User: What chemical problem does this site on acylphosphatase-2 pose for a 65-residue minibinder?

The target sequence is: MSALTKASGSLKSVDYEVFGRVQGVCFRMYTEEEARKLGVVGWVKNTSQGTVTGQVQGPEDKVNAMKSWLSKVGSPSSRIDRTKFSNEKEISKLDFSGFSTRY

The starting binder is: MENMSREERIERFYRRIERFERYIEAGVDDLEDDFDFMFRLIRKYGNPEVYRELKRAKRRYLRRR

In silico complex, binder last:
Amino acid sequence: MSALTKASGSLKSVDYEVFGRVQGVCFRMYTEEEARKLGVVGWVKNTSQGTVTGQVQGPEDKVNAMKSWLSKVGSPSSRIDRTKFSNEKEISKLDFSGFSTRY
Amino acid sequence: MENMSREERIERFYRRIERFERYIEAGVDDLEDDFDFMFRLIRKYGNPEVYRELKRAKRRYLRRR
Repeated sequence: MSALTKASGSLKSVDYEVFGRVQGVCFRMYTEEEARKLGVVGWVKNTSQGTVTGQVQGPEDKVNAMKSWLSKVGSPSSRIDRTKFSNEKEISKLDFSGFSTRY
Repeated sequence: MENMSREERIERFYRRIERFERYIEAGVDDLEDDFDFMFRLIRKYGNPEVYRELKRAKRRYLRRR
């Protein structure tokens, strides 16, 4: 018999940029709602190039769930063409106290 | 298929309107299309009271721009 070892309690940080029809469909508001539901922190904003970008931090399993949402779900009526993740790393503490929309 | 009661849907709309108000307070200035989108959702799934509240929030947004 072997023990299953699970990664637990580690904090992750990842940056994201979402491409597609993602502005003007309350994507930022829905991103905040999902982040609060999952218990992750960070920020989201619209870019001048028509994308939605931001940062997500939290427990690894919750960050992975948020990455999935940002890649596959989005707000109602959005069309996500692709999502880019970068700077994914383990962190020792959260850099934000909540999840906010920036401009 | 998500089963959300009418009351839960209406409460969610009120929380979203509160979030629009916080965006306005924070100086977010690119909300026109987001407002239009939310009006469409409220016409389809909301009620006249929630619609009126979003309309009030949009008037506040337009005054602060």

Expert: The site mixes greasy and charged groups at close quarters. A target helix presents M29 and Y30 among R28, E32, E33 and R36, flanked by loops carrying G24 to C26, P76, S77 and Y103. The binder must cover nonpolar surface while accommodating both signs of charge. All structures and outcomes here are computed estimates of binding, not measurements. Each round is compared with the reference, the best design so far.

User: How does R16L, in the binder's first helix, fare?

Expert: It ranks better and becomes the reference. Leucine gives up arginine's hydrogen bond to the target's Y30 and salt bridge to E33, but still lies against M29 and Y30. Binder R15 now pairs with E33. A nonpolar side chain probably suits this patch, with a neighbour supplying the charge.

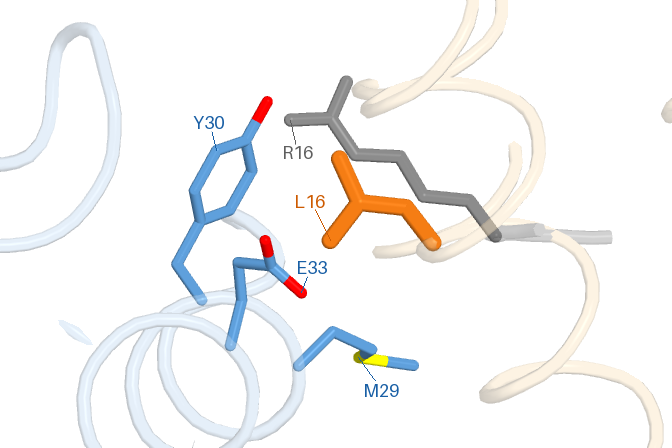
R16L beside target M29, Y30 and E33, with the old side chain gray, the new one orange and target residues blue. In every panel, a dashed line is a polar contact in that particular model; the text follows the consensus of the predictions, so the two can differ.

User: What about R19E, a turn further along?

Expert: That ranks far worse, so it is dropped. Arginine forms salt bridges with the target's E32 and E33. Glutamate pairs with R36 instead, but sits close to E32, and repulsion there plausibly adds to the cost of the lost bridges.

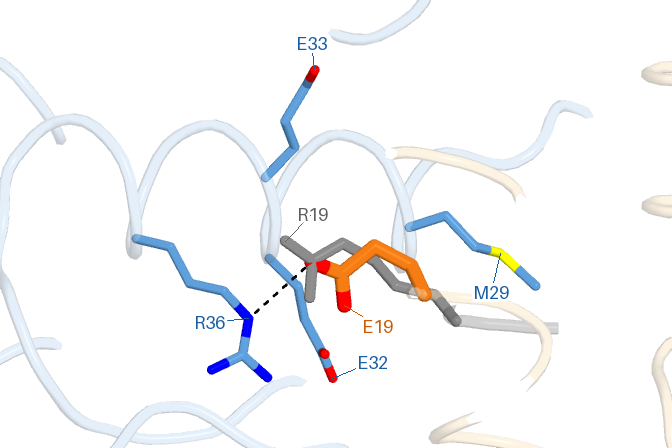
R19E with target M29, E32, E33 and R36.

User: And R15E with V28T, in the loop after that helix?

Expert: The pair is expected to reduce affinity sharply. At binder position 15, a salt bridge to the target's E33 becomes a meeting of like charges. Threonine keeps valine's contact with target Y103 and adds a hydrogen bond. The charge reversal is the likelier culprit, though it isn't isolated, and neither change is kept.

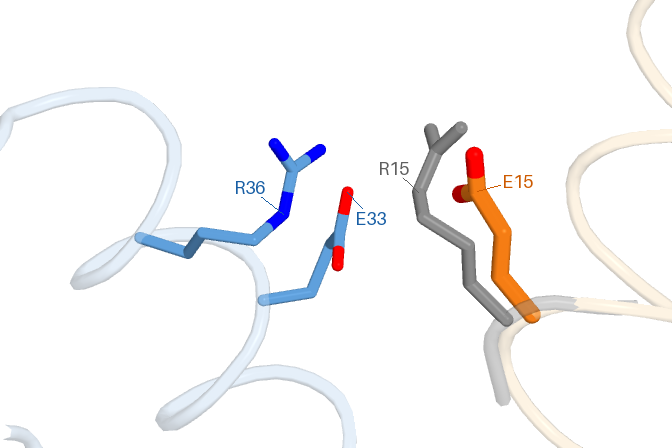
R15E with target E33 and R36.

User: What happens with L31F and M38E in the second helix?

Expert: The design ranks far worse, and no reliable bound arrangement emerges. In the reference, binder L31 only grazes the target's R28 and M29, while M38 rests against C26 and Y30. A carboxylate may be unwelcome on that nonpolar patch, but the bulkier phenylalanine could also contribute.

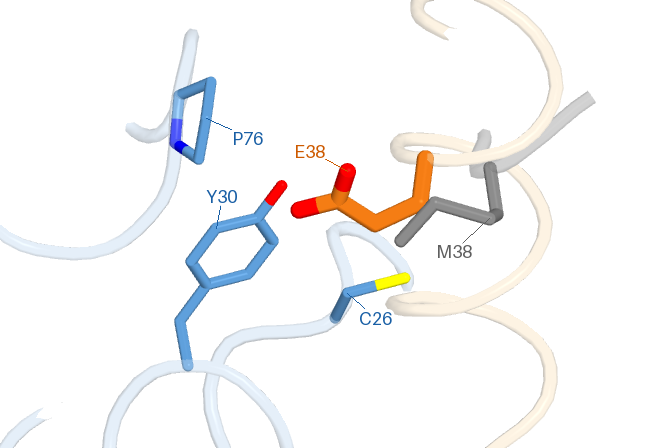
M38E near target C26, Y30 and P76, with the variant overlaid on the earlier design's pose.

User: How does F20W, back in the first helix, compare?

Expert: It ranks far worse. Phenylalanine touches the target's C26 and M29, whereas tryptophan keeps only M29. Binder Y19's position is not edited, yet its arginine also loses M29, and binder F37 loses target P76. The larger ring seems to unsettle the surrounding fit.

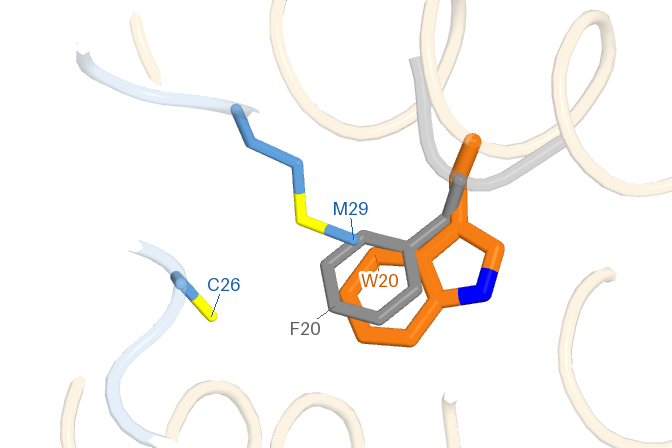
F20W with target C26 and M29.

User: What do F37Y and L41A do in the second helix?

Expert: Together they rank worse. Tyrosine retains the target's V25, C26 and S77 but loses P76, and alanine falls short of Y30 and P76, both of which leucine reaches. Uncovering that proline may be the cost, though the blame can't be divided.

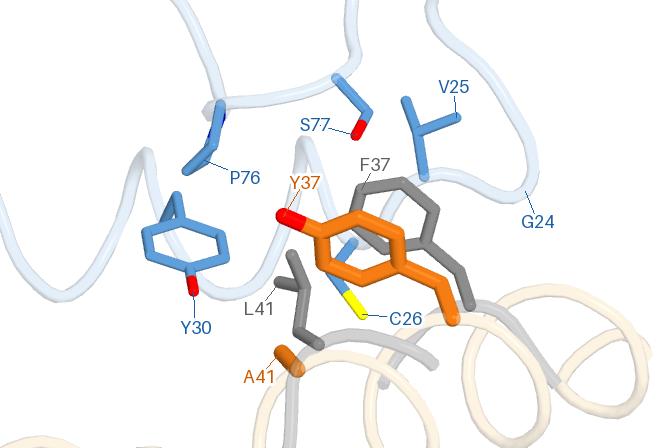
F37Y and L41A with target V25, C26, Y30, P76 and S77.

User: And R15Q, L16M and L41G together?

Expert: A large drop in affinity is predicted. Glutamine loses arginine's hold on the target's E33 and R36, and glycine abandons Y30 and P76. Methionine keeps M29 and Y30 and adds C26, so the losses at binder positions 15 and 41 look the more likely cause.

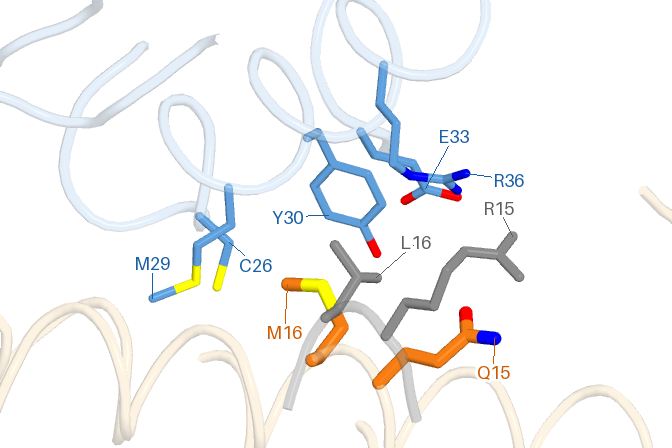
L16M and R15Q with target C26, M29, Y30, E33 and R36.

User: What does F20Q do?

Expert: It ranks far worse, with no dependable placement on the target. A polar amide replaces the ring that covers the target's C26 and M29. Taken with the tryptophan result, this suggests the position needs both nonpolar character and a particular size.

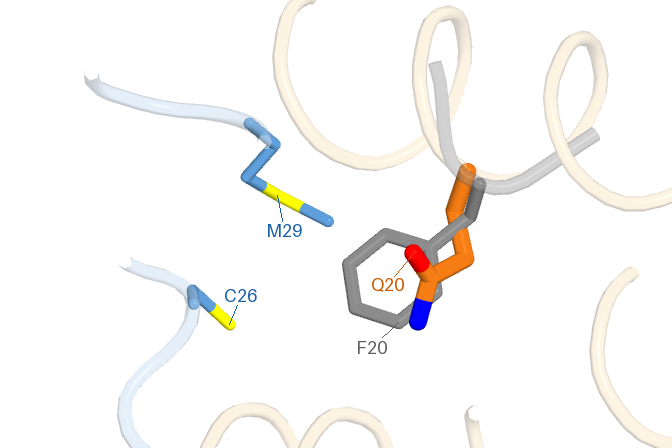
F20Q with target C26 and M29.

User: How about R12Y and A26H in the first helix, with D34S in the second?

Expert: This also ranks far worse, and the binding geometry is too uncertain to read. In the reference, binder R12 touches the target's Y30 and binder A26 touches Y103. Binder D34 hydrogen-bonds to the backbone of target C26 and pairs with R28. Serine cannot make that salt bridge, though either new ring might also interfere.

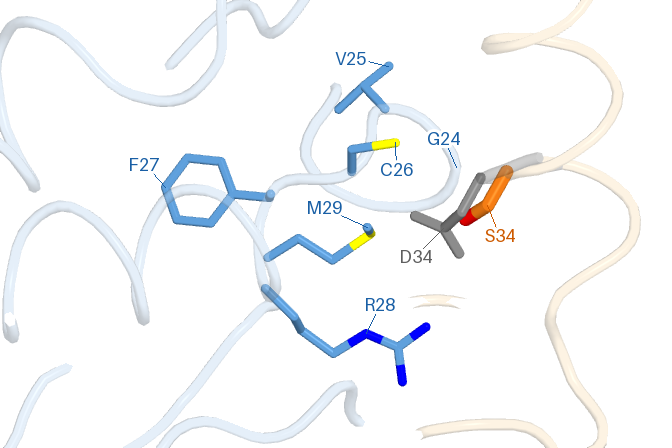
D34S beside the target stretch from G24 to M29.

User: And D34E on its own?

Expert: It is expected to reduce affinity greatly. The salt bridge to the target's R28 survives, but the backbone hydrogen bond moves from C26 to G24 and contact with M29 disappears. Binder Y23 also loses its bond to target E32. Charge alone apparently isn't enough, and aspartate's shorter reach seems to matter.

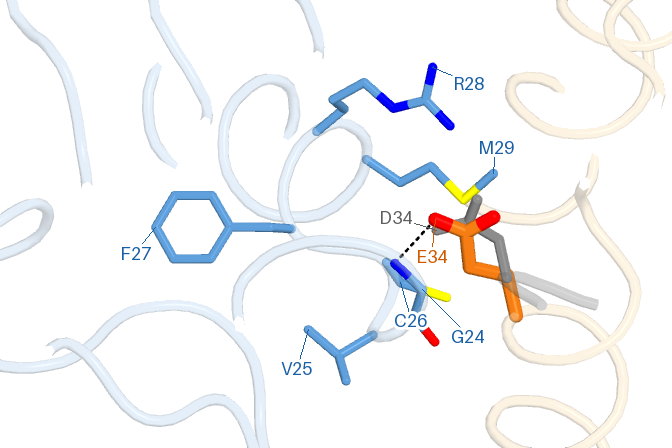
D34E with target G24, V25, C26, R28 and M29.

User: What comes of R19Y with K58R, in the third helix?

Expert: The pair ranks far better and becomes the reference. Tyrosine lies across the target's M29, E32 and E33, hydrogen-bonds to E33, and removes a positive charge from beside R36. Binder R22 picks up a salt bridge to E32. Position 58 makes no lasting target contact with either residue, so tyrosine is the probable source, although it isn't tested alone.

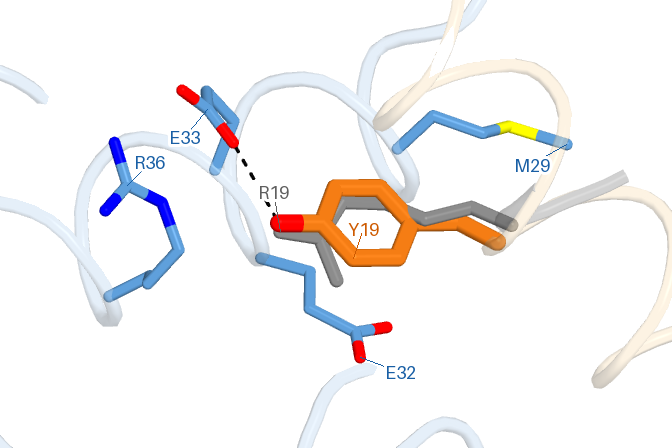
R19Y with target M29, E32, E33 and R36.

User: Next, R12E, V28I and D33G?

Expert: They rank worse and are set aside. Glutamate at binder position 12 gains a salt bridge to the target's K37 but brings negative charge beside E33. Isoleucine touches target T101 in place of Y103, and glycine barely reaches G24, which aspartate contacts. Repulsion or a more flexible second helix could each explain the decline.

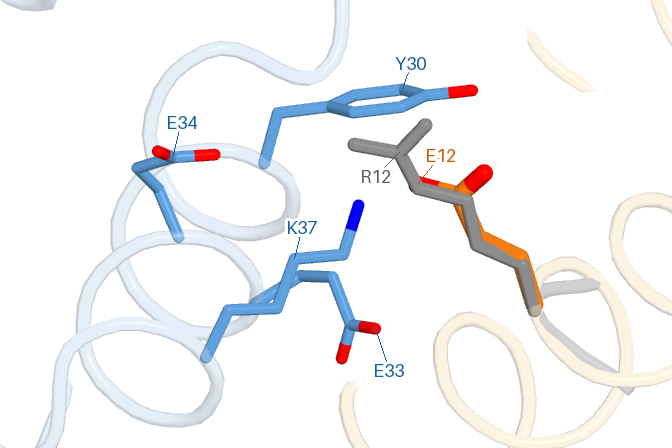
R12E with target Y30, E33, E34 and K37.

User: What if D33G comes with L16A and Y19I?

Expert: That combination ranks far worse. Alanine loses the target's M29 and Y30, isoleucine keeps M29 but gives up E32 and E33, and glycine again only brushes G24. Much of the cover over the target helix is gone, which probably accounts for the fall.

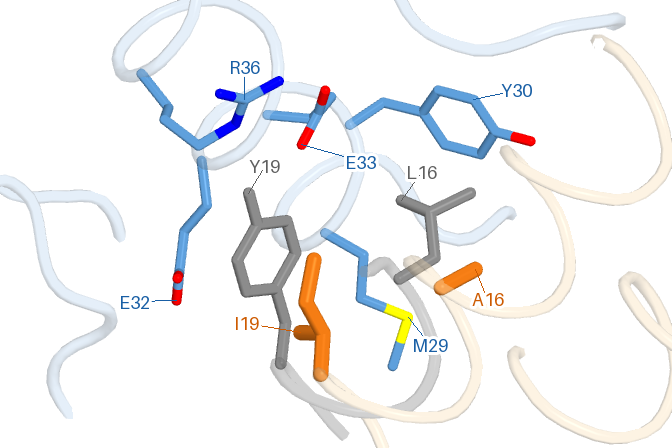
Y19I and L16A with target M29, Y30, E32, E33 and R36.

User: How does R15K fare?

Expert: Affinity is predicted to fall steeply. Lysine loses the salt bridge to the target's E33 and the snug contact with R36, while remaining near R36's positive charge. Arginine's flat guanidinium can lie against another arginine while pairing with a carboxylate, which may be why lysine cannot stand in.

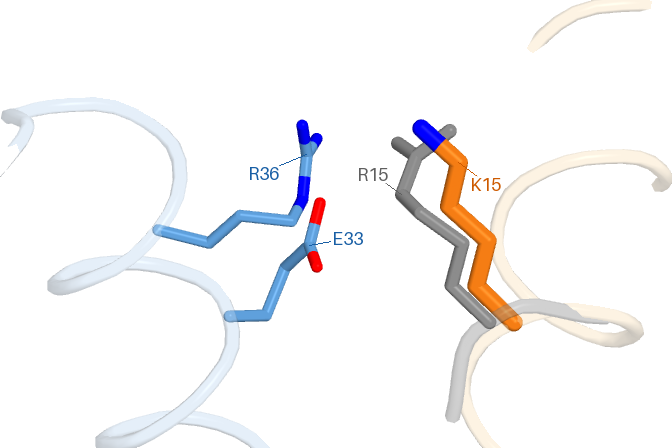
R15K with target E33 and R36.

User: And L16I with D30L, in the loop, and D34W?

Expert: The result ranks far worse, without a trustworthy bound structure. In the reference, both binder aspartates pair with the target's R28, while D30 also hydrogen-bonds to N46 and D34 to the C26 backbone. Hydrophobic replacements cannot supply those interactions, a plausible cause that leaves isoleucine's own effect unknown.

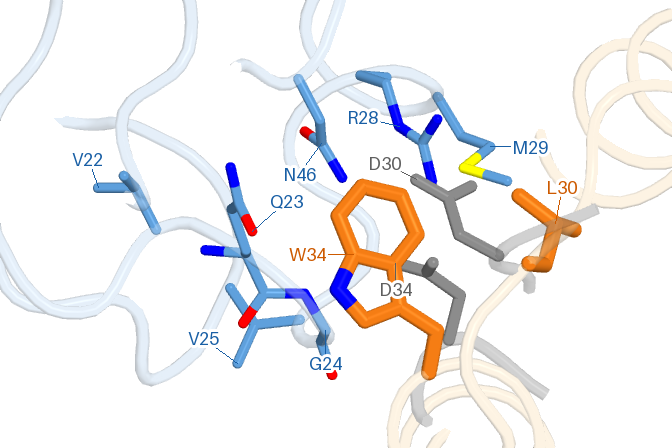
D34W and D30L near target G24, V25, R28, M29 and N46, with the variant overlaid on the earlier design's pose.

User: What about E11A and R12M in the first helix, with F37N?

Expert: These are expected to enhance affinity, and all three enter the reference. Methionine keeps contact with the target's E33 and adds Y30. Asparagine gives up P76 but stays against V25 and C26 and hydrogen-bonds to S77, while binder D34 gains a bond to the V25 backbone. Binder position 11 stays clear of the target. Either new contact could help, and no change can be credited alone.

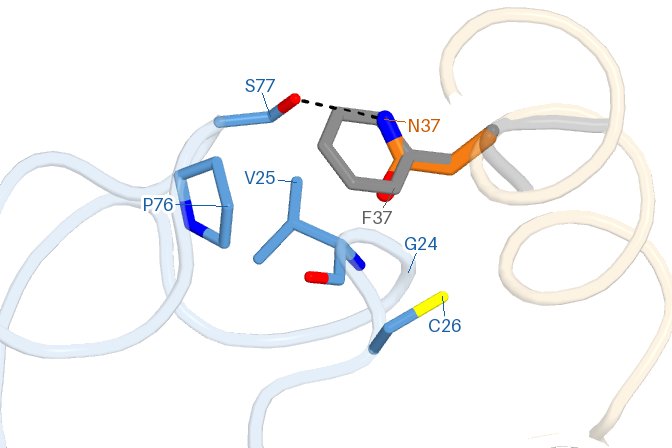
F37N with target G24, V25, C26, P76 and S77.

User: What does Y23L do, late in the first helix?

Expert: It ranks about the same, so the reference keeps tyrosine. That residue hydrogen-bonds to the target's E32 and R28 backbone and touches R28, M29 and T101. Leucine touches only T101 and Y103. The contacts don't readily explain why the loss costs so little.

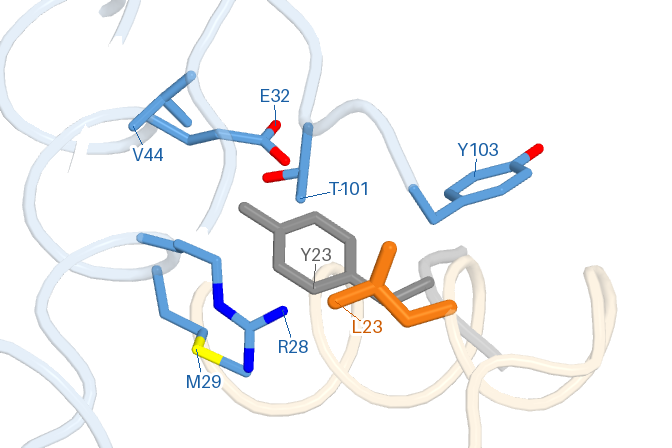
Y23L with target R28, M29, E32, T101 and Y103.

User: And V28I by itself?

Expert: Predicted affinity is essentially unchanged, and valine stays. Isoleucine keeps the target's Y103 and adds T101, so a little extra bulk seems tolerated at this edge without being rewarded.

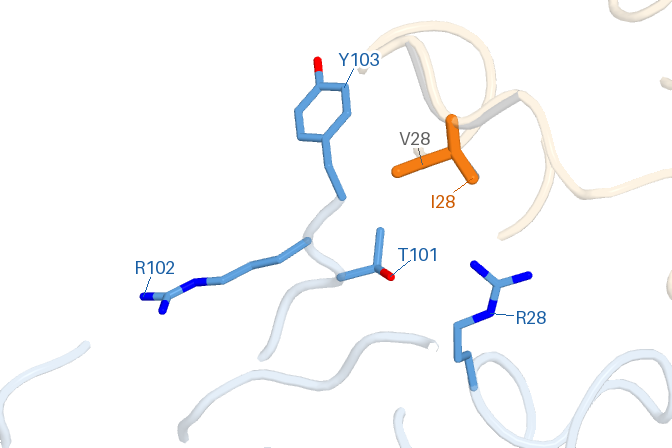
V28I with target R28, T101, R102 and Y103.

User: Which design comes out best overall?

Expert: The one carrying E11A, R12M, R16L, R19Y, F37N and K58R. It ranks far better than the start, and its interface is predicted with confidence, though real binding is unknown.

Its sequence is: MENMSREERIAMFYRLIEYFERYIEAGVDDLEDDFDNMFRLIRKYGNPEVYRELKRARRRYLRRR

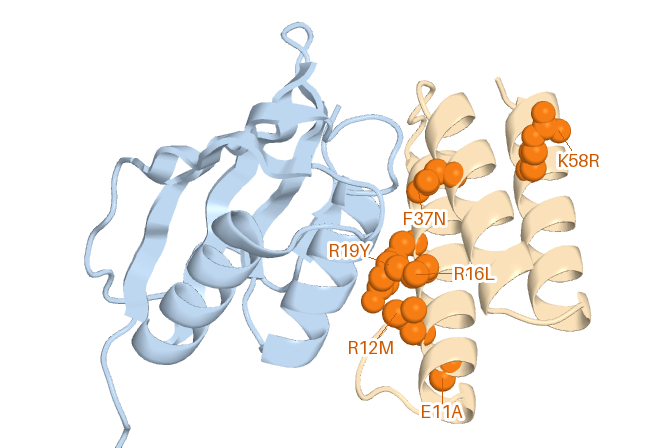
The final complex, with the target pale blue, the binder pale orange and side chains that differ from the start as orange spheres.

User: So what does this target want from a binder?

Expert: The predictions favor well-fitted nonpolar cover over the target's C26, M29 and Y30, supplied by binder L16 and F20. Binder M12, Y19, M38 and L41 extend that cover, though their support comes from combined changes.

Around it, they favor polar groups of particular shapes. Binder R15 and the Y19 hydroxyl engage the target's E33, and binder R22 pairs with E32. Binder D34 meets target R28 and the V25 and C26 backbone, with D30 also serving R28. Binder N37 offers a hydrogen bond to target S77. Binder positions 23 and 28 are more forgiving, accepting leucine and isoleucine respectively.

The predictions disfavor acids facing the target's E32 and E33, a larger or polar residue at binder position 20, and combinations that trim positions 16 or 41. Even keeping the charge is no safeguard, since R15K and D34E each carry a large predicted cost.